The starting design is a nanobody (VHH) of 119 residues, modelled against the eukaryotic DNA-binding protein DDB_G0278111, or possibly one domain of it. It sits across a helical stretch of the target and the loop that interrupts it. All structures and outcomes described here are computed predictions, and none comes from an experiment.

Target sequence: MSSEKEIQQQLSQMQGQGFDPEAQQRQEAQRQEANERRQGILIQILTPDARERLSRITIVKPEKSRQIEDLIIRAAQTGQLTERVDDAKLISLLEQLSEKTKKTTITMKRRTIEDDD

Starting design: EVQLVESGGGLVQPGGSLRLSCAASGRISSNYLVGWFRQAPGQEREFVALISGRGGRTDYSDSAKGRFTISRDNAKNTVYLQMNSLKPEDTGVYFCAAINLGGDWKLYWGQGTQVTVSS

Predicted structure:
Amino acid sequence: MSSEKEIQQQLSQMQGQGFDPEAQQRQEAQRQEANERRQGILIQILTPDARERLSRITIVKPEKSRQIEDLIIRAAQTGQLTERVDDAKLISLLEQLSEKTKKTTITMKRRTIEDDD
Amino acid sequence: EVQLVESGGGLVQPGGSLRLSCAASGRISSNYLVGWFRQAPGQEREFVALISGRGGRTDYSDSAKGRFTISRDNAKNTVYLQMNSLKPEDTGVYFCAAINLGGDWKLYWGQGTQVTVSS
């Protein structure tokens, strides 16, 4: 009979405990500000050709694009970059990160010799 | 050319501590950015911490910040990761990585050291 009210009351209590619309709006604004700051950094540390290539990679492989962006942003923020990342450096990073993280197990096939202990 | 060898992994209880070492066979100059990454089984590797060669500046992932400390001893050609307040989610293989950002941008990886956080 009053199960509909009980369900609605239960949902309100759950949302009221952890849900704060004003806090959610602040969180969204903070995320957007962080994204804008991130893009501003990328514009300064990538050459135009490299930035265009990274944009195309983002469409196809957003996780890989994020990994590379994070690396170069952190390198820049720690003062380790001495020049902008050009297209050749970006391609080199793409190849090295993809190949090294996926191919680390290939070499064990024919060299299982017990004396290696 | 640089070879990296990690050590210091092991089994530890939640809340415990470990210190990882990354010893380099070749000279790690001030042009090298050095970092730690970790990989749980079946997962992609994730960034943990890095330290620059110039000025020793550091950066951390959100999960490491406040619990882990990266440091660098240039005389010993070694980079350390002090891990405190360890949690089961920190379990994985920890890899040391180095890249020469003032030279050929060659990226080097170690073979990894296992860290297991379990009761």
């Amino acid at each position: 009979m009053s199960s509909e009210k009980e369900i609605q009351q239960q949902l309100s209590q759950m949302q009221g405990q952890g849900f704060d619309p004003e806090a959610q709006q602040r969180q969204e604004a903070q995320r957007q500000e962080a994204n804008e700051r991130r893009q501003g950094i990328l514009i300064q540390i990538l050459t135009p050709d490299a930035r265009e290539r990274l944009s195309r990679i983002t469409i196809v492989k957003p996780e890989k694009s994020r990994q590379i962006e994070d690396l170069i942003i952190r390198a820049a923020q720690t003062g380790q970059l001495t020049e902008r990342v050009d297209d050749a450096k970006l391609i080199s990073l793409l190849e090295q990160l993809s190949e090294k993280t996926k191919k680390t197990t290939i070499t064990m096939k024919r060299r299982t010799i017990e004396d290696d202990d | 050319e640089v070879q990296l060898v990690e050590s210091g992994g092991g089994l530890v209880q939640p809340g415990g501590s470990l210190r990882l070492s990354c010893a380099a066979s070749g000279r790690i100059s001030s042009n090298y950015l050095v970092g730690w990454f970790r990989q749980a089984p079946g997962q992609e590797r994730e960034f943990v911490a890095l330290i620059s060669g110039r000025g020793g500046r550091t950066d951390y992932s959100d999960s490491a910040k406040g619990r882990f400390t990266i440091s660098r001893d240039n005389a010993k050609n070694t980079v350390y990761l002090q891990m405190n307040s360890l949690k089961p989610e920190d379990t994985g293989v920890y890899f040391c990585a180095a890249i020469n950002l003032g030279g050929d941008w060659k990226l080097y990886w170690g073979q990894g050291t296992q860290v297991t956080v379990s009761s």

Residues are numbered sequentially along each chain, without an antibody numbering scheme. In the target's loop, Q80 forms hydrogen bonds with the binder's backbone at S30 and N31 of CDR1 and G53 and R54 of CDR2, while binder L33, S52 and L101 pack around it. On the preceding helix, target R74 forms a salt bridge with binder D59 and touches binder F47 and L50, and target T78 lies against binder L50 and R57. CDR3 covers the following helix with W105 and L107. Each mutant is made from, and compared with, the incumbent, meaning the best design so far.

The mutant W105V, in CDR3, ranks about level with the incumbent, which stays in place. The tryptophan spans target L81, V85, K89 and L93, whereas valine, in a shifted pose, lies against S92, L93 and Q96 and keeps the backbone hydrogen bond to Q96. A new salt bridge between framework E44 and target K61 may help offset the loss of the ring.

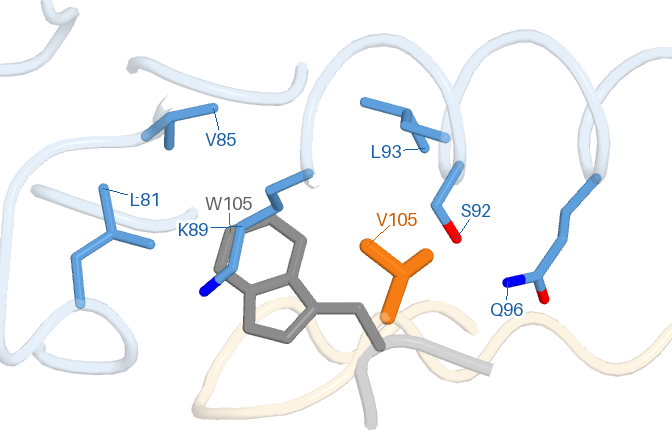
W105V among target L81, V85, K89, S92, L93 and Q96, with the old side chain gray, the new one orange and target residues blue. Each close-up shows one of several predicted models, with close polar atoms joined by dashes; the discussion ignores those that don't recur across predictions.

With D59Y in CDR2 and L107Q in CDR3, the design is predicted to bind far worse. The mutations remove the acid that pairs with target R74 and put a polar group where leucine meets target Q96 and L97. No reliable pose emerges, so the new contacts are unknown, as is each mutation's share of the loss.

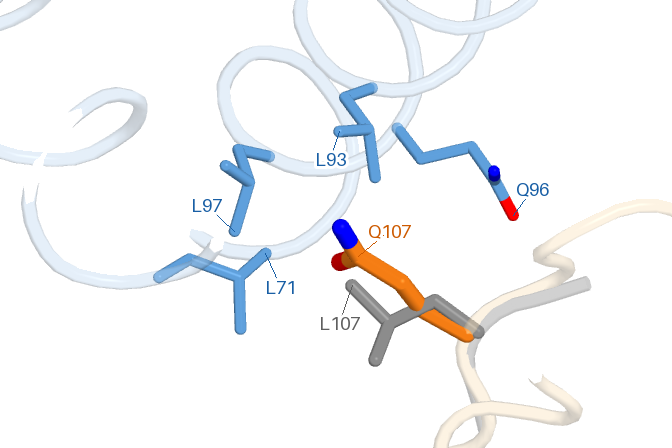
L107Q laid onto the earlier design's pose, beside target L71, L93, Q96 and L97.

Combining R57K in CDR2 with L101F in CDR3 gives a mutant that ranks lower. Lysine keeps the contact with target T78, and phenylalanine extends from target Q80 to A75 and L81. However, binder W105 and L107 lose their backbone hydrogen bonds to target Q96, the former bonding to S92 instead. The added packing may come at the cost of how CDR3 sits.

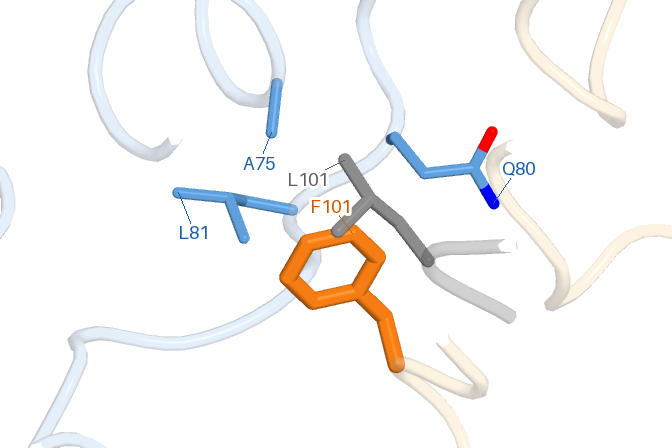
L101F beside target A75, Q80 and L81.

The CDR3 pair G102T and W105V is predicted to bind more weakly. Threonine adds a hydrogen bond to the backbone of target Q80 where glycine has no lasting contact, and valine again gives up target L81 and V85. The pose shifts, and binder N31 and G53 lose their bonds to Q80. Since W105V alone is about neutral, the threonine, or its combination with valine, is the likely cause.

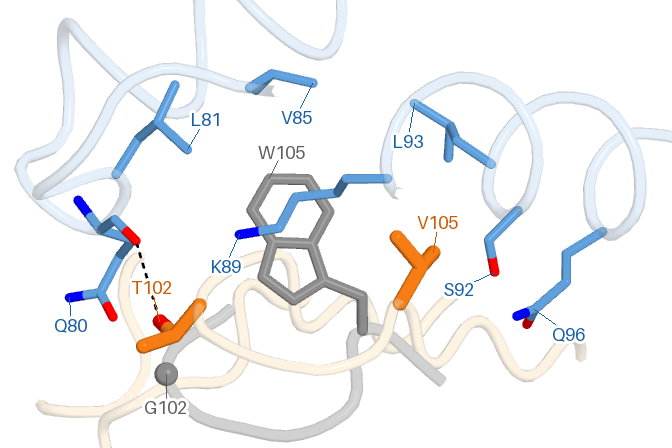
G102T and W105V with target Q80, L81, V85, K89, S92, L93 and Q96.

D59K, on its own in CDR2, ranks far lower. The salt-bridge partner of target R74 becomes a positive side chain, and the binder can no longer be placed with confidence. Repulsion between lysine and arginine is a plausible reason.

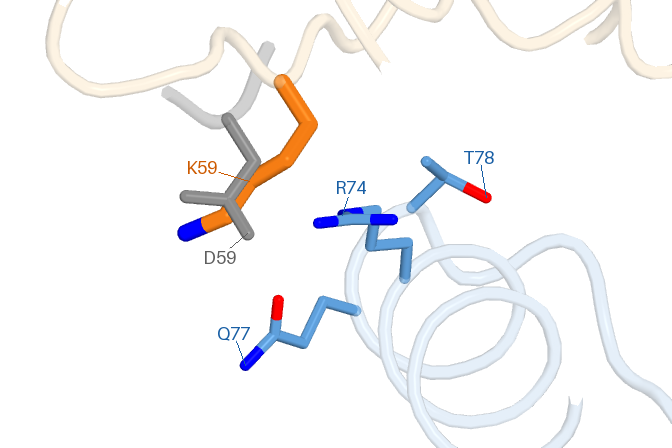
D59K near target R74, Q77 and T78.

A mutant carrying S30N in CDR1 and L107F in CDR3 is predicted to bind worse. Position 30 keeps its hydrogen bond to target Q80, as a backbone contact can when the side chain changes. Phenylalanine adds target L71 and L93 to the leucine's contacts with Q96 and L97, but forfeits the backbone bond to Q96. Wider hydrophobic contact may not repay that loss, although the two mutations cannot be separated.

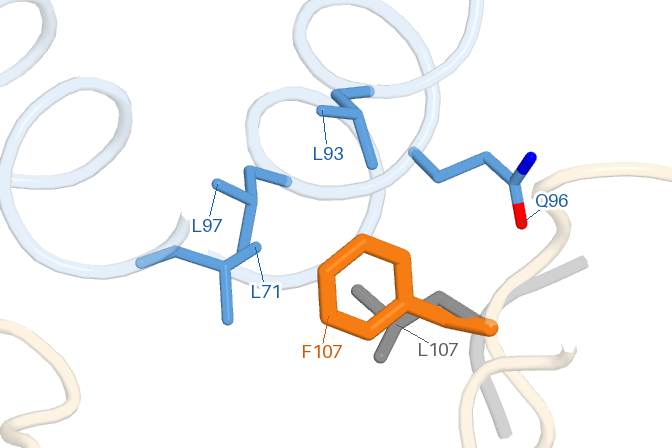
L107F among target L71, L93, Q96 and L97.

When CDR2 carries S52G, the design is predicted to bind far more weakly. Serine rests against target Q80, and without it no dependable pose is found. Glycine both removes that contact and frees the backbone, which may unsettle the neighbouring residues that bond to Q80.

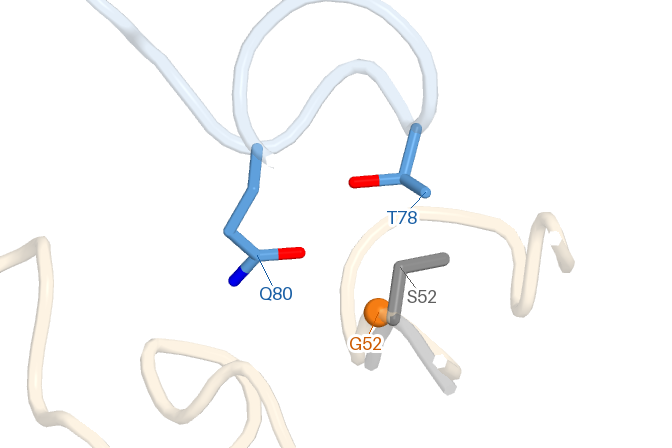
S52G beside target T78 and Q80.

R57Y, also in CDR2, ranks far lower than the incumbent. Tyrosine retains the arginine's contact with target T78 and adds Q77, but binder L50 leaves T78, and binder S52 and R54 lose their hold on target Q80. The rigid ring appears to fit only by disturbing the rest of CDR2.

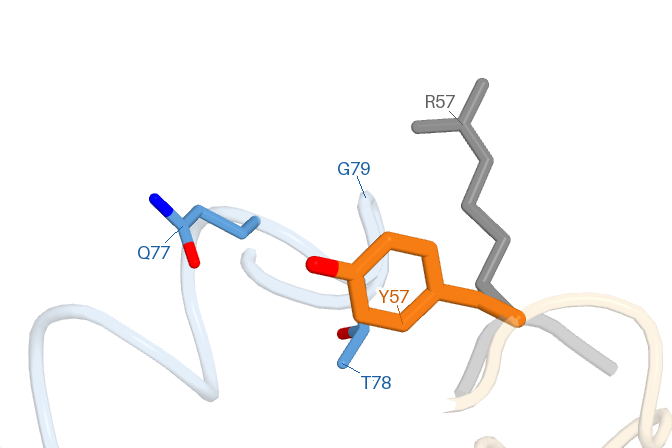
R57Y alongside target Q77, T78 and G79.

Together, R54Y in CDR2 and L107P in CDR3 yield a design predicted to bind worse. The original residues make backbone bonds to target Q80 and Q96. The mutant adopts a different pose, with tyrosine bonding to target N35 and lying against E36 and Q39, and proline meeting target I59 and P62. Proline restricts the backbone and lacks an amide hydrogen, which could disfavor the original arrangement.

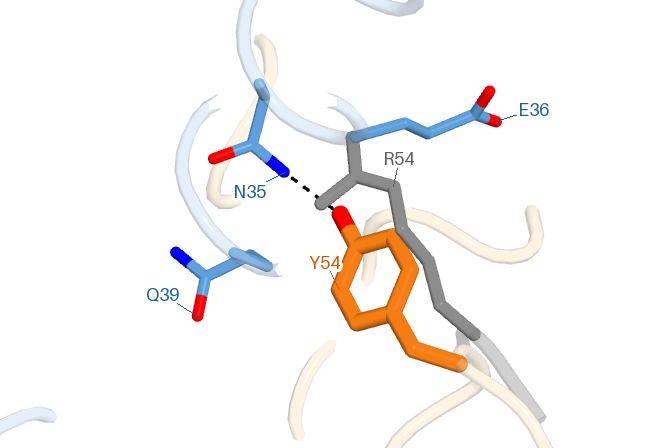
R54Y near target N35, E36 and Q39, with the old binder laid onto the new pose.

The CDR2 double mutant S52G and D59Y ranks far lower. It alters both the serine against target Q80 and the aspartate paired with target R74, and gives no trustworthy pose. S52G alone behaves similarly, so the result shows only that tyrosine does not rescue it.

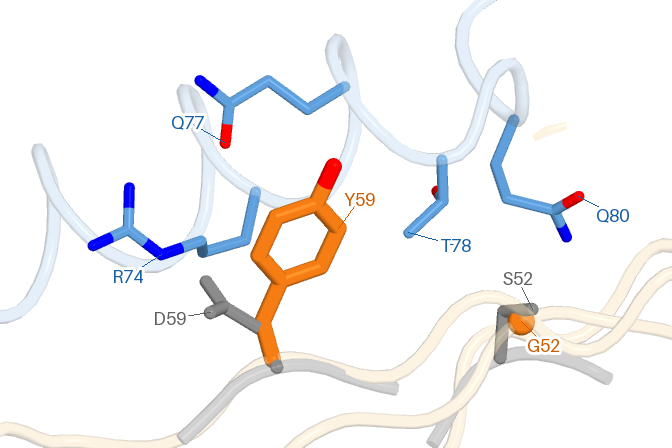
S52G and D59Y with target R74, Q77, T78 and Q80.

At the same positions, S52D with D59G is predicted to bind more weakly. The new aspartate lies against target T78 instead of Q80, and glycine only grazes target R74. In the shifted pose, binder F47 also leaves R74 and binder S30 loses its bond to Q80. Framework E44 gains a salt bridge to target K61, apparently too little to compensate.

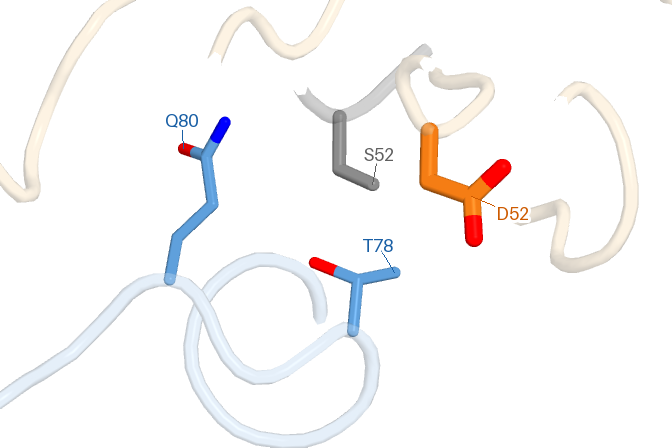
S52D beside target T78 and Q80.

Pairing N31S in CDR1 with W105V in CDR3 makes the design rank lower. Both positions keep their backbone bonds, to target Q80 and Q96 respectively. Yet the pose shifts, and the CDR3 backbone gains bonds to target K89 while binder S30 and S52 release Q80 and binder L50 leaves target T78. Given the neutral result for W105V alone, N31 may help position the binder, at least when the tryptophan is absent.

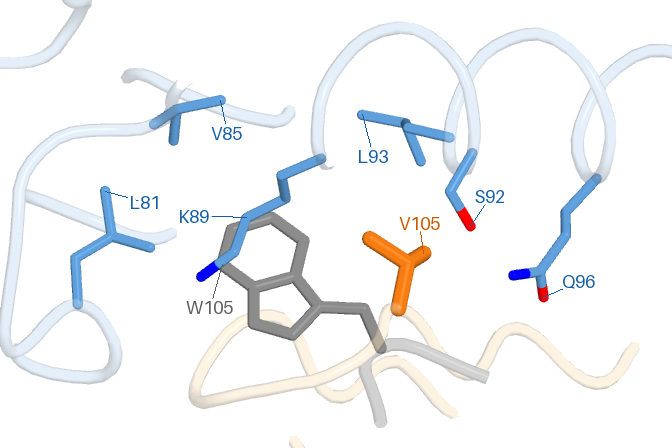
W105V among target L81, V85, K89, S92, L93 and Q96.

The mutant with R57N in CDR2 and I99L in CDR3 is predicted to bind worse. Locally both residues gain: asparagine adds a hydrogen bond to the backbone of target T78, and leucine settles against target L93, which isoleucine hardly reaches. Elsewhere, backbone bonds vanish between binder R54 and target Q80 and between binder W105 and L107 and target Q96. These losses may outweigh the gains, but cannot be assigned to either mutation.

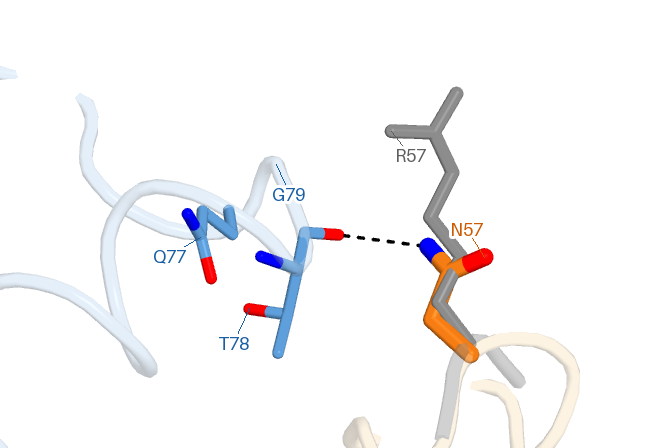
R57N alongside target Q77, T78 and G79.

G55N, a single mutation in CDR2, is predicted to bind more tightly and becomes the incumbent. Glycine makes no persistent contact, whereas asparagine hydrogen bonds to the backbone of target T78. The pose shifts, and binder S52 gains a hydrogen bond to target Q80. Backbone groups at the end of a helix often lack partners, which probably makes a short amide well suited here. Subsequent mutants carry N55.

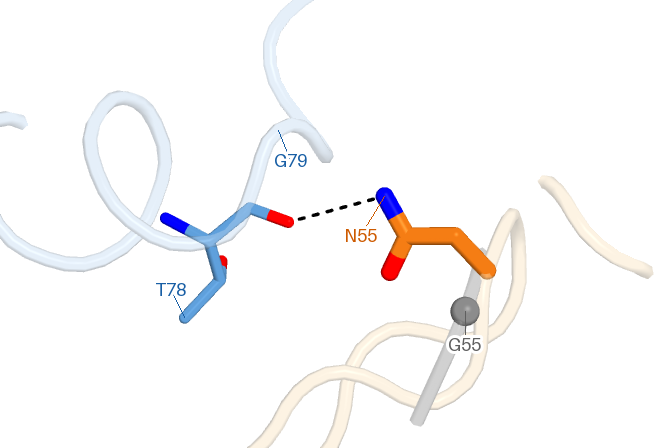
G55N near target T78 and G79.

On this background, S52K in CDR2 ranks far lower. The serine it replaces now both touches and hydrogen bonds to target Q80, and with lysine the complex has no reliable pose. A long, charged chain probably cannot fit the space that the hydroxyl occupies.

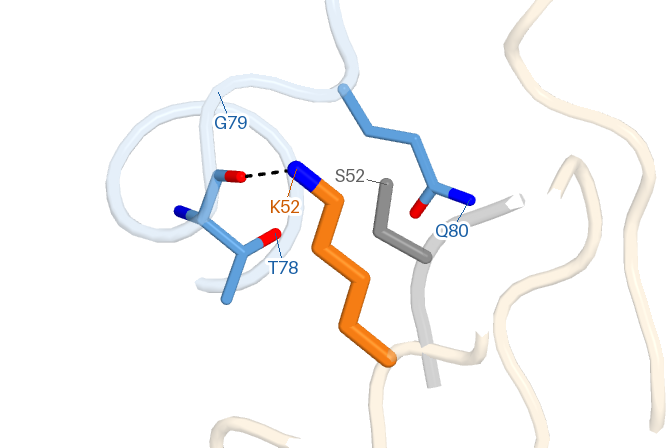
S52K beside target T78, G79 and Q80.

L50V and G53A, both in CDR2, leave predicted binding about unchanged and are not retained. The shorter valine largely withdraws from target R74 and T78, and alanine loses the glycine's backbone bond to target Q80. In possible compensation, binder R54 gains a bond to the Q80 backbone and framework E44 comes against target E63.

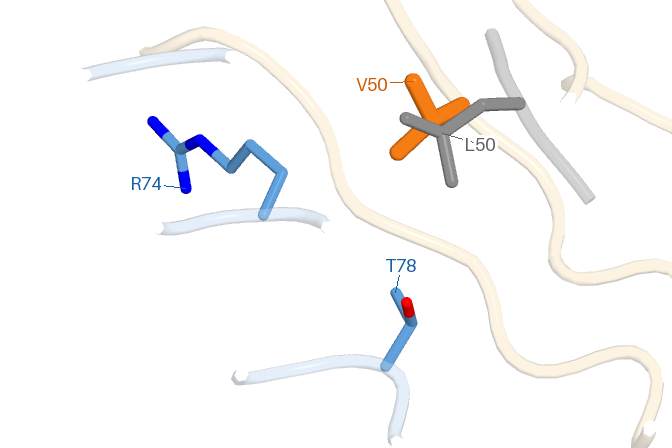
L50V near target R74 and T78.

With D59V in CDR2 and L101I in CDR3, the design ranks lower. Valine exchanges the salt bridge to target R74 for contact with Q77 and T78, while isoleucine stays against target Q80. As the pose shifts, binder L33 replaces L50 on T78 and binder R54 loses its backbone bond to Q80. Valine may be too short to cover R74, though its effect is not isolated.

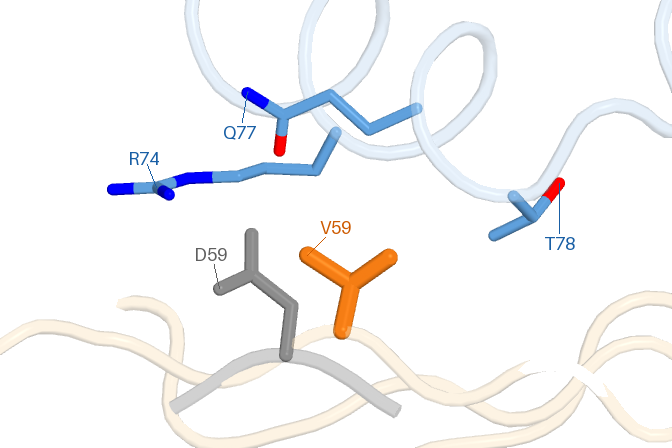
D59V near target R74, Q77 and T78.

The CDR2 mutant S52E is predicted to bind far worse. Glutamate replaces the hydroxyl that bonds to target Q80, and the binder's placement becomes uncertain. Since lysine fares similarly, size or charge in general seems to matter more than the sign of the charge.

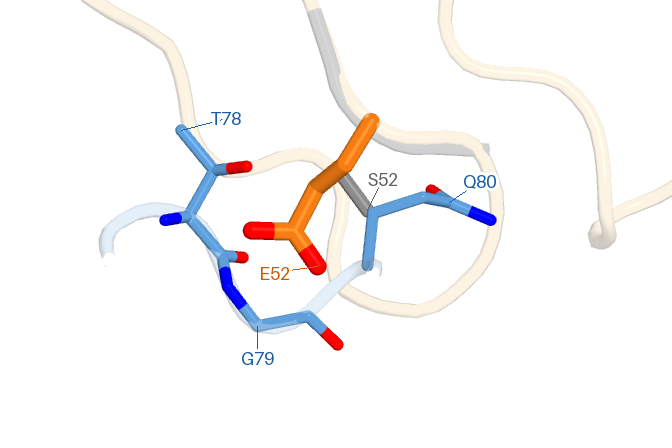
S52E laid onto the earlier design's pose, beside target T78, G79 and Q80.

R57N combined with D59L, both in CDR2, is predicted to bind better and replaces the incumbent. Asparagine keeps the contact with target T78 and adds a hydrogen bond to its backbone. Leucine gives up the salt bridge but, unlike valine, lies against target R74 as well as Q77 and T78, plausibly using their nonpolar portions. Binder L33 takes over from L50 on T78, and binder L107 no longer packs against target Q96. Neither mutation is tested alone, so the gain belongs to the pair.

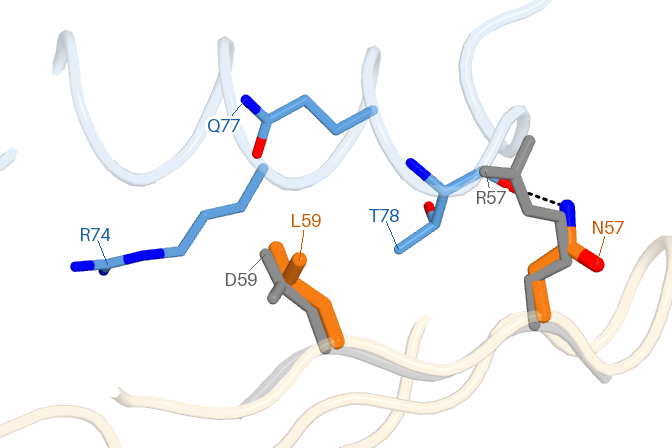
R57N and D59L with target R74, Q77 and T78.

The best design overall therefore carries G55N, R57N and D59L. It ranks far higher than the starting design, and its interface is predicted with confidence.

Final design: EVQLVESGGGLVQPGGSLRLSCAASGRISSNYLVGWFRQAPGQEREFVALISGRNGNTLYSDSAKGRFTISRDNAKNTVYLQMNSLKPEDTGVYFCAAINLGGDWKLYWGQGTQVTVSS

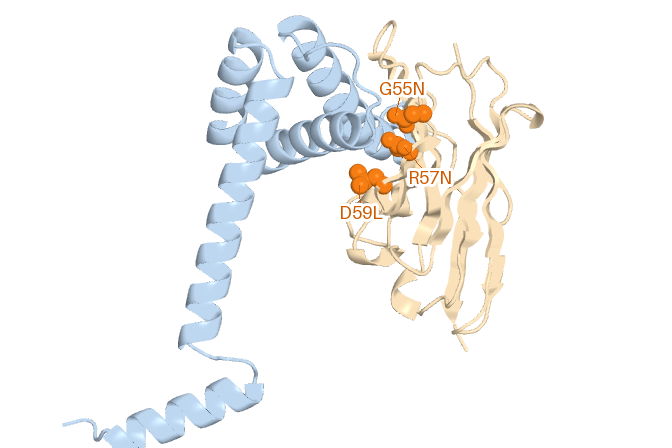
The whole final complex, with the target pale blue, the binder pale orange and the side chains from G55N, R57N and D59L as orange spheres.

The predictions favor a binder that surrounds target Q80 and the helix end at T78. Binder positions 30, 31, 53 and 54 hold Q80 through their backbones, with L33 and L101 packed alongside. Position 52 appears to need the small hydroxyl of serine, since glycine, lysine and glutamate each rank far lower. The target's T78 backbone is best served by short amides at binder positions 55 and 57, the latter in company with leucine at 59, which covers target R74 well enough that the salt bridge is dispensable. In CDR3, position 105 accepts tryptophan or, as a lone change, valine, and the best design keeps the backbone bonds from 105 and 107 to target Q96.

The predictions disfavor lysine at binder position 59 and tyrosine at 57, and every mutant that replaces L107 ranks lower, though always with a second mutation present. More generally, they discourage extra bulk that costs the bonds to target Q80 or Q96, and favor modest side chains that add contact around target T78 while leaving those bonds in place.